What Makes a Nanobody Suit This Adapter Protein: Worked Problems

Target, phage head-tail adapter protein from Cupriavidus: MGFDPAVFWSAFRSAGMLTTASWSGGPDFDVGFEEPETLMVEGALHVAERTIEYQTQDAPTLRRDDVVTIDGKRYRLSQTPQKQGDGFFSRAVLETAP
Starting nanobody, the first parent: QVQLVESGGGLVQAGGSLRLSCAASGRIYSRKIMGWFRQAPGKERDIVAAIFLSNDTTYYADSVKGRFTISRDNAKNTVYLQMNSLKPEDTAVYYCNAGNSVFFLYQTDESWGQGTQVTVSS

Structure prediction before any mutation:
């Protein structure tokens, strides 16, 4: 495969699709943040999970029960993050934190 | 739901040009990325080009930079791939897809349409 996933991630940044997550386990890092209130399928309650997608290297120790802050709101990882493809990207499912 | 139909493939001599079309219907306004992938026999499906619908930011695989151009026509909900200076190595089935996230790169086999065949002869 002749593409560099970091270049694609940079295109995401240039397109304004990334935001900043902060947490106590390391530096702030860029995420693609998806809310369950975004309608993905016409006419149906979209049951899509609240998720972040990020470069695995930006938060390699992020794990279940860690708390991230995005846009001033706190979220807890409800499951262990899952690596995608060859592991360059990770996806984590979030729930609101009390 | 977004439904996508690819067209415009064919047989062409090396050095020639083709223009692929991806017609979208349904809730295209909720999608943030559209783009083209290709799969040669026995190989994995690879991204070729993408366009980000918020501001027309584009992405191209290194193997096609300078030869291929992705564009869109908002009035017709259509994305195009202009392929110039075609090489035999460009021979593949070309698919379009749409998405909202980096997982645009990792969509499941069930999400793909039939594609359009491009064959470039020497």

Every structure and every verdict on binding below is computed from a modelled interface, not measured. Residues are numbered sequentially along each chain.

1. Problem: Does Leu105 to Ala together with Tyr106 to Ser favour binding or disfavour it? Both residues sit in the binder's CDR3. In the parent, Leu105 packs against the target's Phe3 and Phe8, while Tyr106 lies against Gln84, Gly85 and Phe89.

Solution: Disfavours it, and by a large predicted margin, so the parent stays as it was. The model offers no trustworthy placement for either new side chain, so new contacts cannot be read. A likely reason is lost bulk: Ala and Ser are both much smaller than what they replace. The pair does not show which loss matters more.

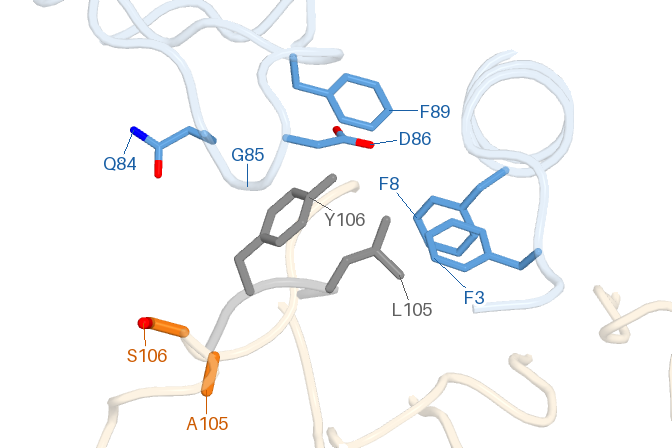
Leu105 to Ala and Tyr106 to Ser laid onto the parent's pose, with old side chains gray, new ones orange and target residues including Phe3, Phe8, Gln84, Gly85 and Phe89 blue. These views use one predicted model apiece and draw its polar contacts as dashes; some don't hold up in repeat predictions, and the text doesn't count them.

2. Problem: Is this binder improved by Ser101 to Gly plus Val102 to Ile? In CDR3, the side chain of Ser101 hydrogen-bonds to the target's Glu53. Val102 packs among Trp9, Phe12, Glu53 and Phe89, and its backbone also hydrogen-bonds to Glu53.

Solution: It appears so; binding is predicted to be stronger, and both substitutions enter the parent. Gly101 merely grazes Phe12 and Glu53. Ile102 keeps all of Val102's contacts, including the backbone bond, and adds Phe8. The extra greasy surface may contribute, but the two changes are not separated here.

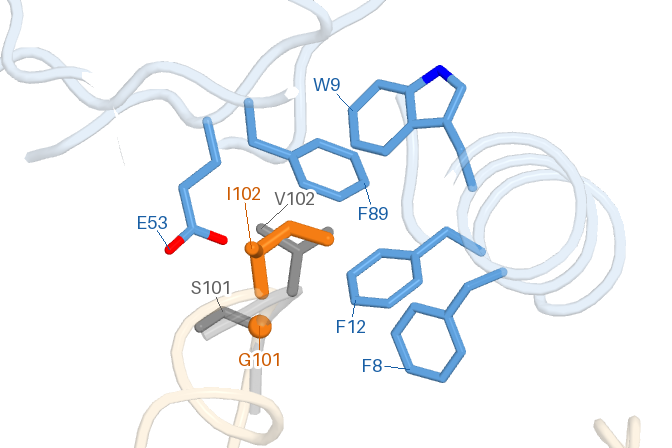
Ser101 to Gly and Val102 to Ile, shown with target residues Phe8, Trp9, Phe12, Glu53 and Phe89.

3. Problem: What does Tyr59 to Met with Phe103 to Tyr do to the strength of the complex? Tyr59, in CDR2, packs on the target's Phe3, Val7 and Phe8, and its side chain hydrogen-bonds to the backbone of Asp4. Phe103, in CDR3, packs on Gln84 and Arg91.

Solution: Nothing notable is predicted, and the parent is kept. Met59 loses the bond to Asp4 but holds the same three hydrophobic neighbours and reaches Ala11. Tyr103 lets go of Gln84, yet packs on Arg91 and hydrogen-bonds to it. Gains and losses may roughly cancel.

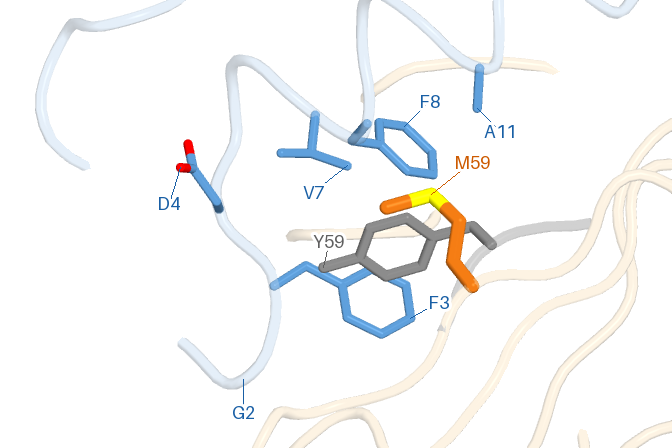
Tyr59 to Met, shown with target residues Phe3, Asp4, Val7, Phe8 and Ala11.

4. Problem: What would you expect if Phe52 to Tyr and Ile102 to Arg were applied to the binder and then tested against the target? Phe52, in CDR2, packs against Phe8, Ala11, Phe12, Ala15 and Met17. Ile102 sits among Phe8, Trp9, Phe12, Glu53 and Phe89, with its backbone bonded to Glu53.

Solution: Expect much weaker binding; the parent is unchanged. Neither new side chain can be placed with confidence. Arg brings a positive charge into largely hydrophobic surroundings, which probably costs a good deal, though Tyr52 may share the blame.

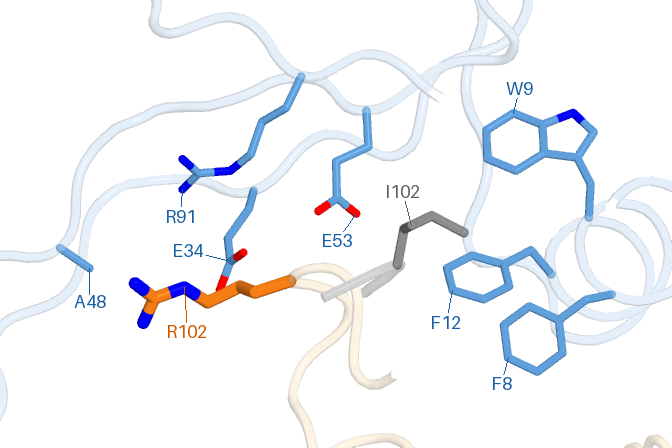
Ile102 to Arg laid onto the parent's pose, with target residues including Phe8, Trp9, Phe12 and Glu53.

5. Problem: I hope you don't mind my asking, but does Ser54 to Ile with Asn55 to His reduce how well the binder holds onto the target? These CDR2 neighbours both use their side chains to hydrogen-bond to target backbone: Ser54 to Ala15, Asn55 to Ser14. Asn55 also packs on Ala15.

Solution: Yes, the hold is predicted to be reduced, and the parent stands. Ile54 now only brushes Met17, His55 only brushes Ala15, and both hydrogen bonds are gone. The loss of those bonds is the likely reason; an Ile side chain cannot form one at all.

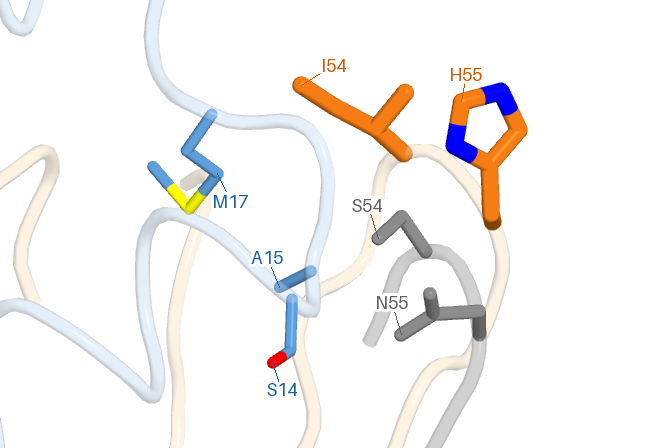
Ser54 to Ile and Asn55 to His, shown with target residues Ser14, Ala15 and Met17.

6. Problem: Were the binder to carry Asn55 to Asp and Asn100 to Phe, how would it fare against the target relative to the parent? Asn55 has the contacts just described. Asn100, in CDR3, lies only at the fringe of Met17 and Glu34.

Solution: Likely far worse than the parent, which is retained. Asp55 still packs on Ala15 but no longer bonds to Ser14's backbone. Phe100 touches the target as lightly as Asn100 did. The missing bond plausibly hurts, but these contacts do not account for so large a predicted drop.

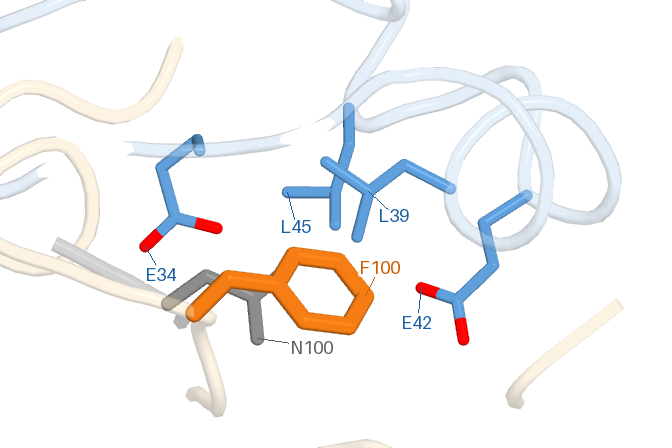
Asn100 to Phe, shown with target residues Glu34, Leu39, Glu42 and Leu45.

7. Problem: Does Gly101 to Tyr with Phe103 to Leu favour binding or disfavour it? Gly101 makes only slight contact with Phe12 and Glu53, whereas Phe103 packs on Gln84 and Arg91.

Solution: Disfavours it strongly, according to the prediction, and the parent is kept. Yet Tyr101 gains packing on Phe12, Met17 and Gly32, plus side-chain hydrogen bonds to the backbones of Met17 and Phe33. Leu103 keeps Arg91 and gains a backbone bond to Glu53, but loses Gln84. Elsewhere, Asn55 loses its bond to Ser14. Perhaps Tyr's bulk disturbs the rest of the interface; the new contacts alone do not explain the result.

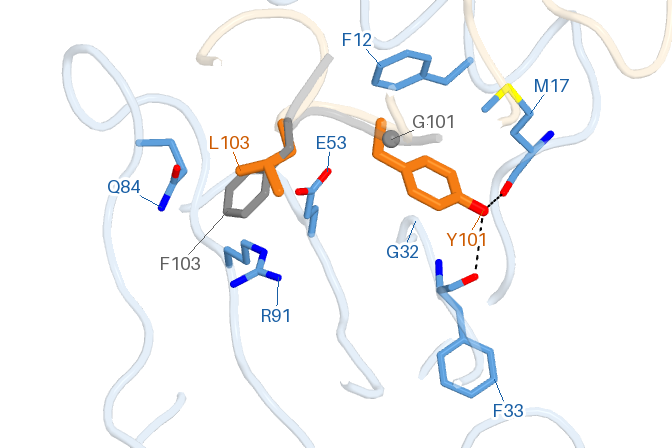
Gly101 to Tyr and Phe103 to Leu, shown with target residues including Phe12, Met17, Phe33, Glu53, Gln84 and Arg91.

8. Problem: Is this binder improved by Thr57 to Val together with Phe103 to Asn? Thr57, in CDR2, packs on Ala11 and Ala15. Phe103 still rests on Gln84 and Arg91.

Solution: It appears not; no real change is predicted, and neither substitution is carried forward. Val57 keeps both alanines and adds Ser14. Asn103 gives up its packing on Gln84 and Arg91 while its backbone gains a hydrogen bond to Glu53. These shifts may offset one another.

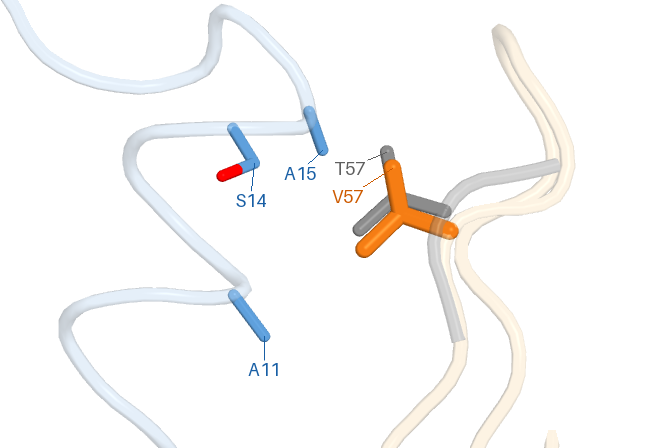
Thr57 to Val, shown with target residues Ala11, Ser14 and Ala15.

9. Problem: What does Phe103 to Gln with Thr108 to Pro do to the strength of the complex? Phe103 packs on Gln84 and Arg91. Thr108, also in CDR3, has no lasting contact with the target.

Solution: Strengthens it, by prediction, and both substitutions join the parent. Gln103 still packs on Arg91, its side chain hydrogen-bonds to Glu53 and Gln84, and its backbone bonds to Glu53 as well. A polar side chain probably suits these polar neighbours better than Phe. Pro108 remains out of contact, though a part in the gain cannot be excluded.

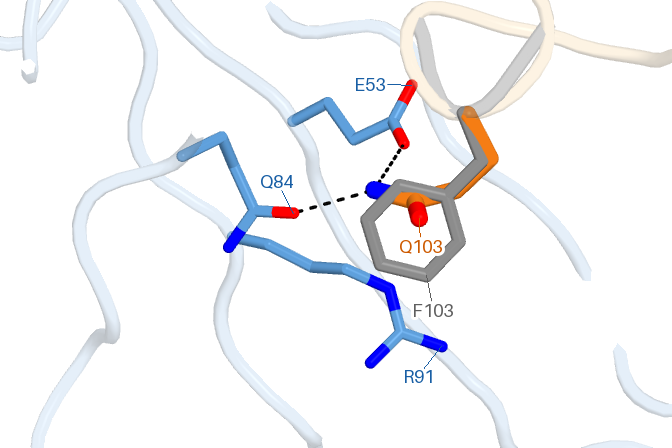
Phe103 to Gln, shown with target residues Glu53, Gln84 and Arg91.

10. Problem: What would you expect if Thr57 to Gln and Phe104 to Leu were applied to the binder and then tested against the target? Thr57 packs on Ala11 and Ala15; Phe104, in CDR3, just grazes Phe8.

Solution: Expect stronger binding, probably; both substitutions are adopted into the parent. Gln57 keeps the two alanines and adds Ser14, while Leu104 grazes Phe8 much as Phe104 did. Asn100 also gains a hydrogen bond to Glu34, and Phe52 loses touch with Phe8. The longer Gln may help by covering more surface, but the credit cannot be divided.

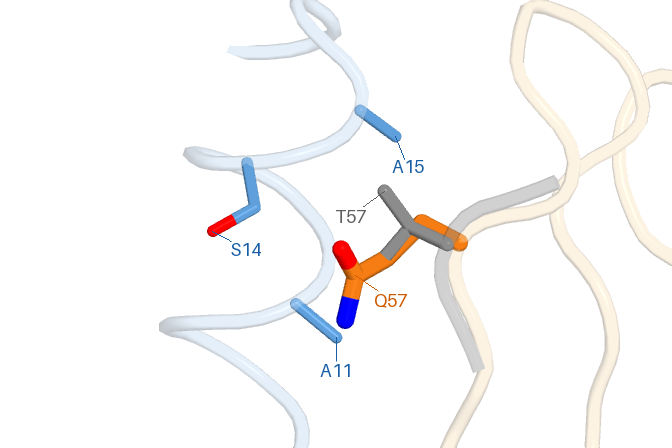
Thr57 to Gln, shown with target residues Ala11, Ser14 and Ala15.

11. Problem: I hope you don't mind my asking, but does Lys32 to Phe with Tyr106 to Asn reduce how well the binder holds onto the target? Lys32, in CDR1, packs on Met17. Tyr106 packs on Gln84 and Gly85.

Solution: Yes, the hold is predicted to be greatly reduced, so the parent remains. Phe32 finds no lasting contact, and Asn106 swaps Tyr's packing for a hydrogen bond to Gln84. The binder's Arg31 gains salt bridges with Glu34 and Glu37, but these evidently do not compensate in the model. Lost packing at both positions is the likely reason.

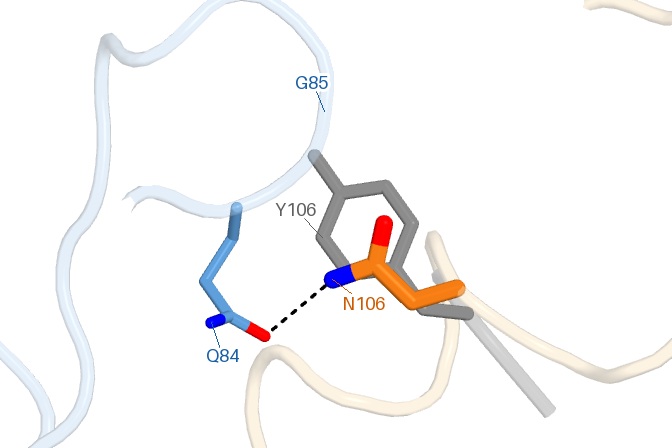
Tyr106 to Asn, shown with target residues Gln84 and Gly85.

12. Problem: Were the binder to carry Lys32 to His and Leu105 to Val, how would it fare against the target relative to the parent? Lys32 packs on Met17, and Leu105 on Phe3 and Phe8.

Solution: Likely far worse than the parent, which is retained. His32 loses Met17, whereas Val105 still packs on both phenylalanines. Nearby, Gln57 lets go of Ala11 and Tyr59 of Phe3. The shorter reach of His at position 32 is a reasonable suspect, but Val's smaller size could also contribute.

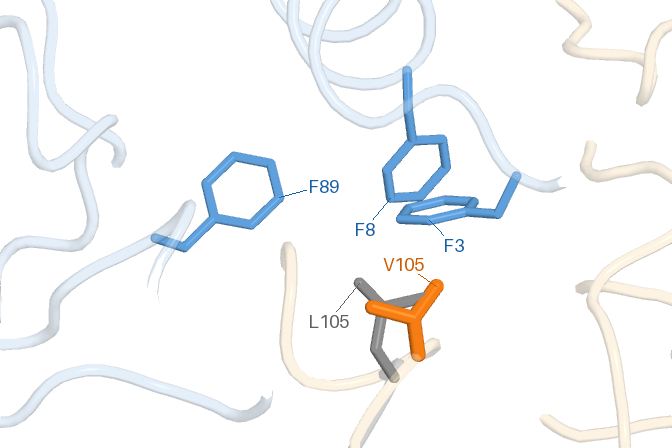
Leu105 to Val, shown with target residues Phe3, Phe8 and Phe89.

13. Problem: Does Leu104 to Lys with Tyr106 to Phe favour binding or disfavour it? Leu104 grazes Phe8, and Tyr106 packs on Gln84 and Gly85.

Solution: Disfavours it, by prediction, and the parent stays. Lys104 has no steady contact. Phe106 leaves Gln84 and Gly85 for Phe3 and Phe8, while Leu105 loses Phe3 and Ile102 loses Phe8. A charged Lys probably sits poorly beside greasy Phe8, though this pair alone does not settle which change is responsible.

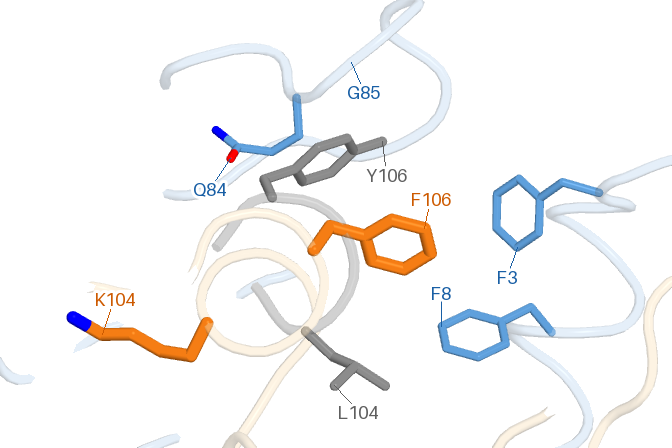
Leu104 to Lys and Tyr106 to Phe, shown with target residues Phe3, Phe8, Gln84 and Gly85.

14. Problem: Is this binder improved by Tyr106 to Phe plus Asp109 to Asn? Tyr106 packs on Gln84 and Gly85; Asp109, late in CDR3, has no steady target contact.

Solution: It appears not; binding is predicted to be about the same, and the parent is unchanged. Phe106 keeps both of Tyr's contacts, and Asn109 remains clear of the target. Tyr106's hydroxyl made no hydrogen bond to the target in the model, so removing it may cost little. This shifts suspicion for the previous candidate's loss towards Lys104.

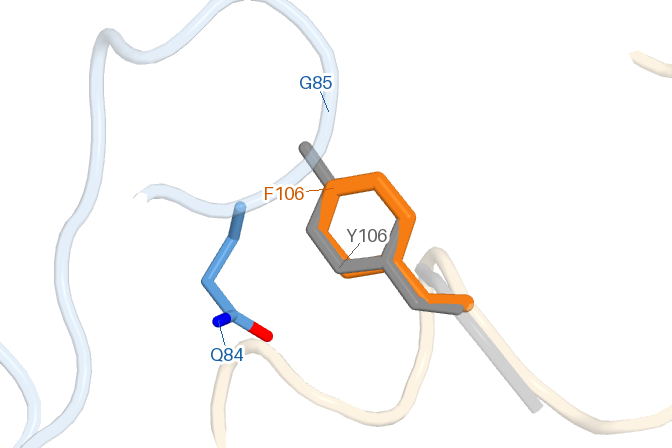
Tyr106 to Phe, shown with target residues Gln84 and Gly85.

15. Problem: What does Gln57 to Val with Gln103 to Asn do to the strength of the complex? Gln57 packs on Ala11, Ser14 and Ala15. Gln103 packs on Arg91, with a side-chain hydrogen bond to Gln84 and a backbone one to Glu53.

Solution: Weakens it, by prediction, and the parent is kept. Val57 retains all three contacts. Asn103 keeps only the backbone bond to Glu53, losing Gln84 and Arg91. Asn's shorter side chain is the likelier cause, although hydrogen bonds from Ser54 and Asn100 disappear too.

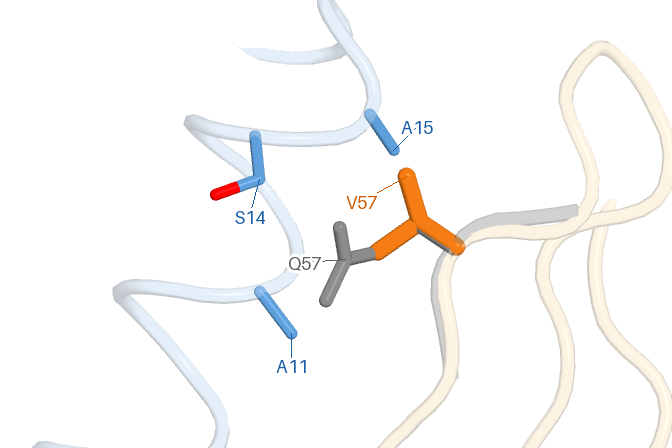
Gln57 to Val, shown with target residues Ala11, Ser14 and Ala15.

16. Problem: What would you expect if Ile33 to Phe and Asn55 to Leu were applied to the binder and then tested against the target? Ile33, in CDR1, packs on Phe12 and Met17. Asn55 packs on Ala15 and bonds to Ser14's backbone.

Solution: Expect far weaker binding, likely; the parent stands. Phe33 exchanges Met17 for Phe8. Leu55 only skims Ala15 and, with a purely greasy side chain, cannot replace the lost hydrogen bond. Ser54's bond to Ala15 goes as well. That loss of polar contacts is a plausible reason, but Phe33's share is unknown.

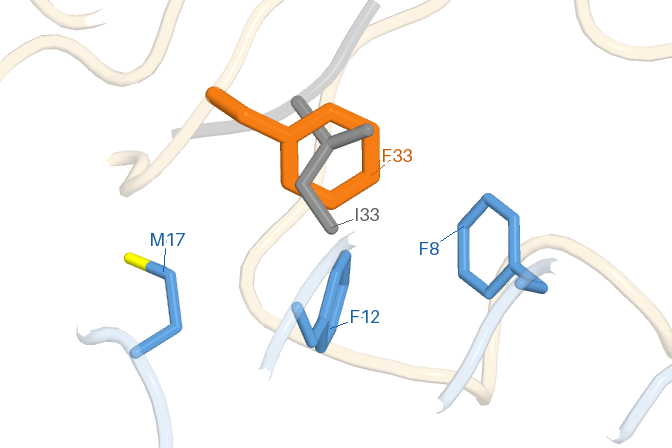
Ile33 to Phe, shown with target residues Phe8, Phe12 and Met17.

17. Problem: I hope you don't mind my asking, but does Gln57 to Val with Gly101 to Ser reduce how well the binder holds onto the target? Gln57 covers Ala11, Ser14 and Ala15, while Gly101 barely meets Phe12 and Glu53.

Solution: No, the hold is predicted to be unaffected, and the parent is retained. Val57 keeps Gln's three contacts. Ser101 hydrogen-bonds to Glu53, as does Gln103's side chain, while bonds from Ser54 and Asn100 are lost. The exchange may balance out. Val57 therefore looks tolerable, which points to Asn103 as the weak spot of candidate 15.

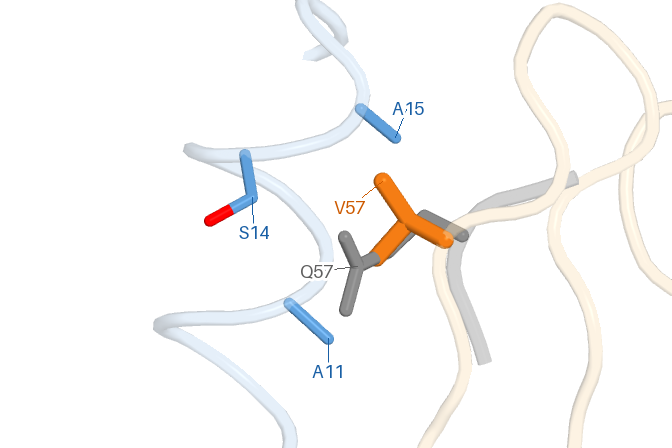
Gln57 to Val in the candidate that also carries Gly101 to Ser, shown with target residues Ala11, Ser14 and Ala15.

18. Problem: Were the binder to carry Arg27 to Trp and Phe52 to Tyr, how would it fare against the target relative to the parent? Arg27, in CDR1, has no steady target contact. Phe52 packs on Ala11, Phe12, Ala15 and Met17.

Solution: Likely far worse than the parent, which stays in place. Trp27 still touches nothing steadily. Tyr52 keeps all four contacts and even hydrogen-bonds to Phe8's backbone, so the contacts do not explain the drop. One possibility is the cost of placing a polar hydroxyl in a greasy pocket; Trp27 may also play a part.

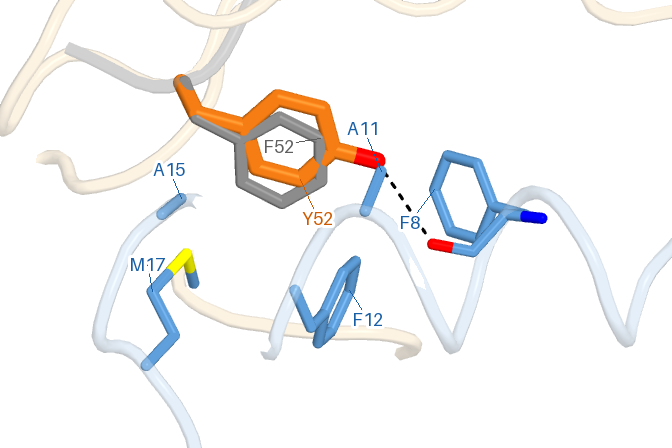
Phe52 to Tyr, shown with target residues Phe8, Ala11, Phe12, Ala15 and Met17.

19. Problem: Does Arg27 to Asn with Ile102 to Val favour binding or disfavour it? Arg27 is out of contact. Ile102 packs on Phe8, Trp9, Phe12, Glu53 and Phe89, with a backbone bond to Glu53.

Solution: Neither, it seems; predicted binding is about the same, and the parent is kept. Val102 gives up only Phe8 and retains the backbone bond, while Asn27 stays clear of the target. Val and Ile are both compact and greasy, which probably explains the tolerance.

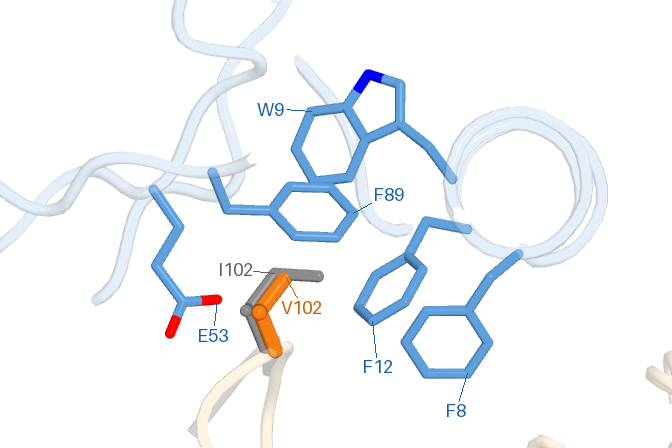
Ile102 to Val, shown with target residues Phe8, Trp9, Phe12, Glu53 and Phe89.

The best design overall is the parent set by candidate 10. It carries Thr57 to Gln, Ser101 to Gly, Val102 to Ile, Phe103 to Gln, Phe104 to Leu and Thr108 to Pro, and is predicted to bind far better than the starting nanobody.

Final nanobody: QVQLVESGGGLVQAGGSLRLSCAASGRIYSRKIMGWFRQAPGKERDIVAAIFLSNDQTYYADSVKGRFTISRDNAKNTVYLQMNSLKPEDTAVYYCNAGNGIQLLYQPDESWGQGTQVTVSS

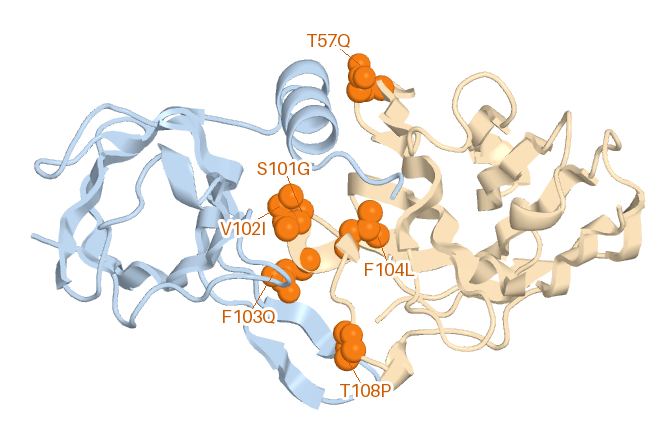
The whole final complex, with the target pale blue, the binder pale orange and the side chains that differ from the start as orange spheres.

What this target wants from a binder

The predictions favor a greasy core ringed by well-placed polar contacts. At the core, position 102 wants a compact hydrophobic residue, Val or Ile, against Trp9, Phe12 and Phe89. Phe is the safest choice at 52, since both candidates with Tyr there fell far behind, though each carried a second change. Keep Leu at 105 against Phe3 and Phe8: Ala and Val both appeared in much weaker candidates, again in company.

Around the core, Asn55 deserves protection. His, Asp and Leu all lost its bond to Ser14's backbone, and every such candidate was predicted to be weaker. Gln suits 103, where it meets Glu53, Gln84 and Arg91; shorter Asn seems a poorer replacement. Position 106 wants an aromatic ring, Tyr or Phe, rather than Ser or Asn. Lys32 is best left to cover Met17, as Phe and His both lost that contact.

Some positions are more forgiving. Position 57 accepts Gln or Val, 59 seems to accept Met, and 101 tolerates Gly or Ser but perhaps not bulky Tyr. Avoid placing charge in the greasy region, as with Arg102 and probably Lys104. Finally, do not simply count new contacts: several candidates gained some and were still predicted to be weaker.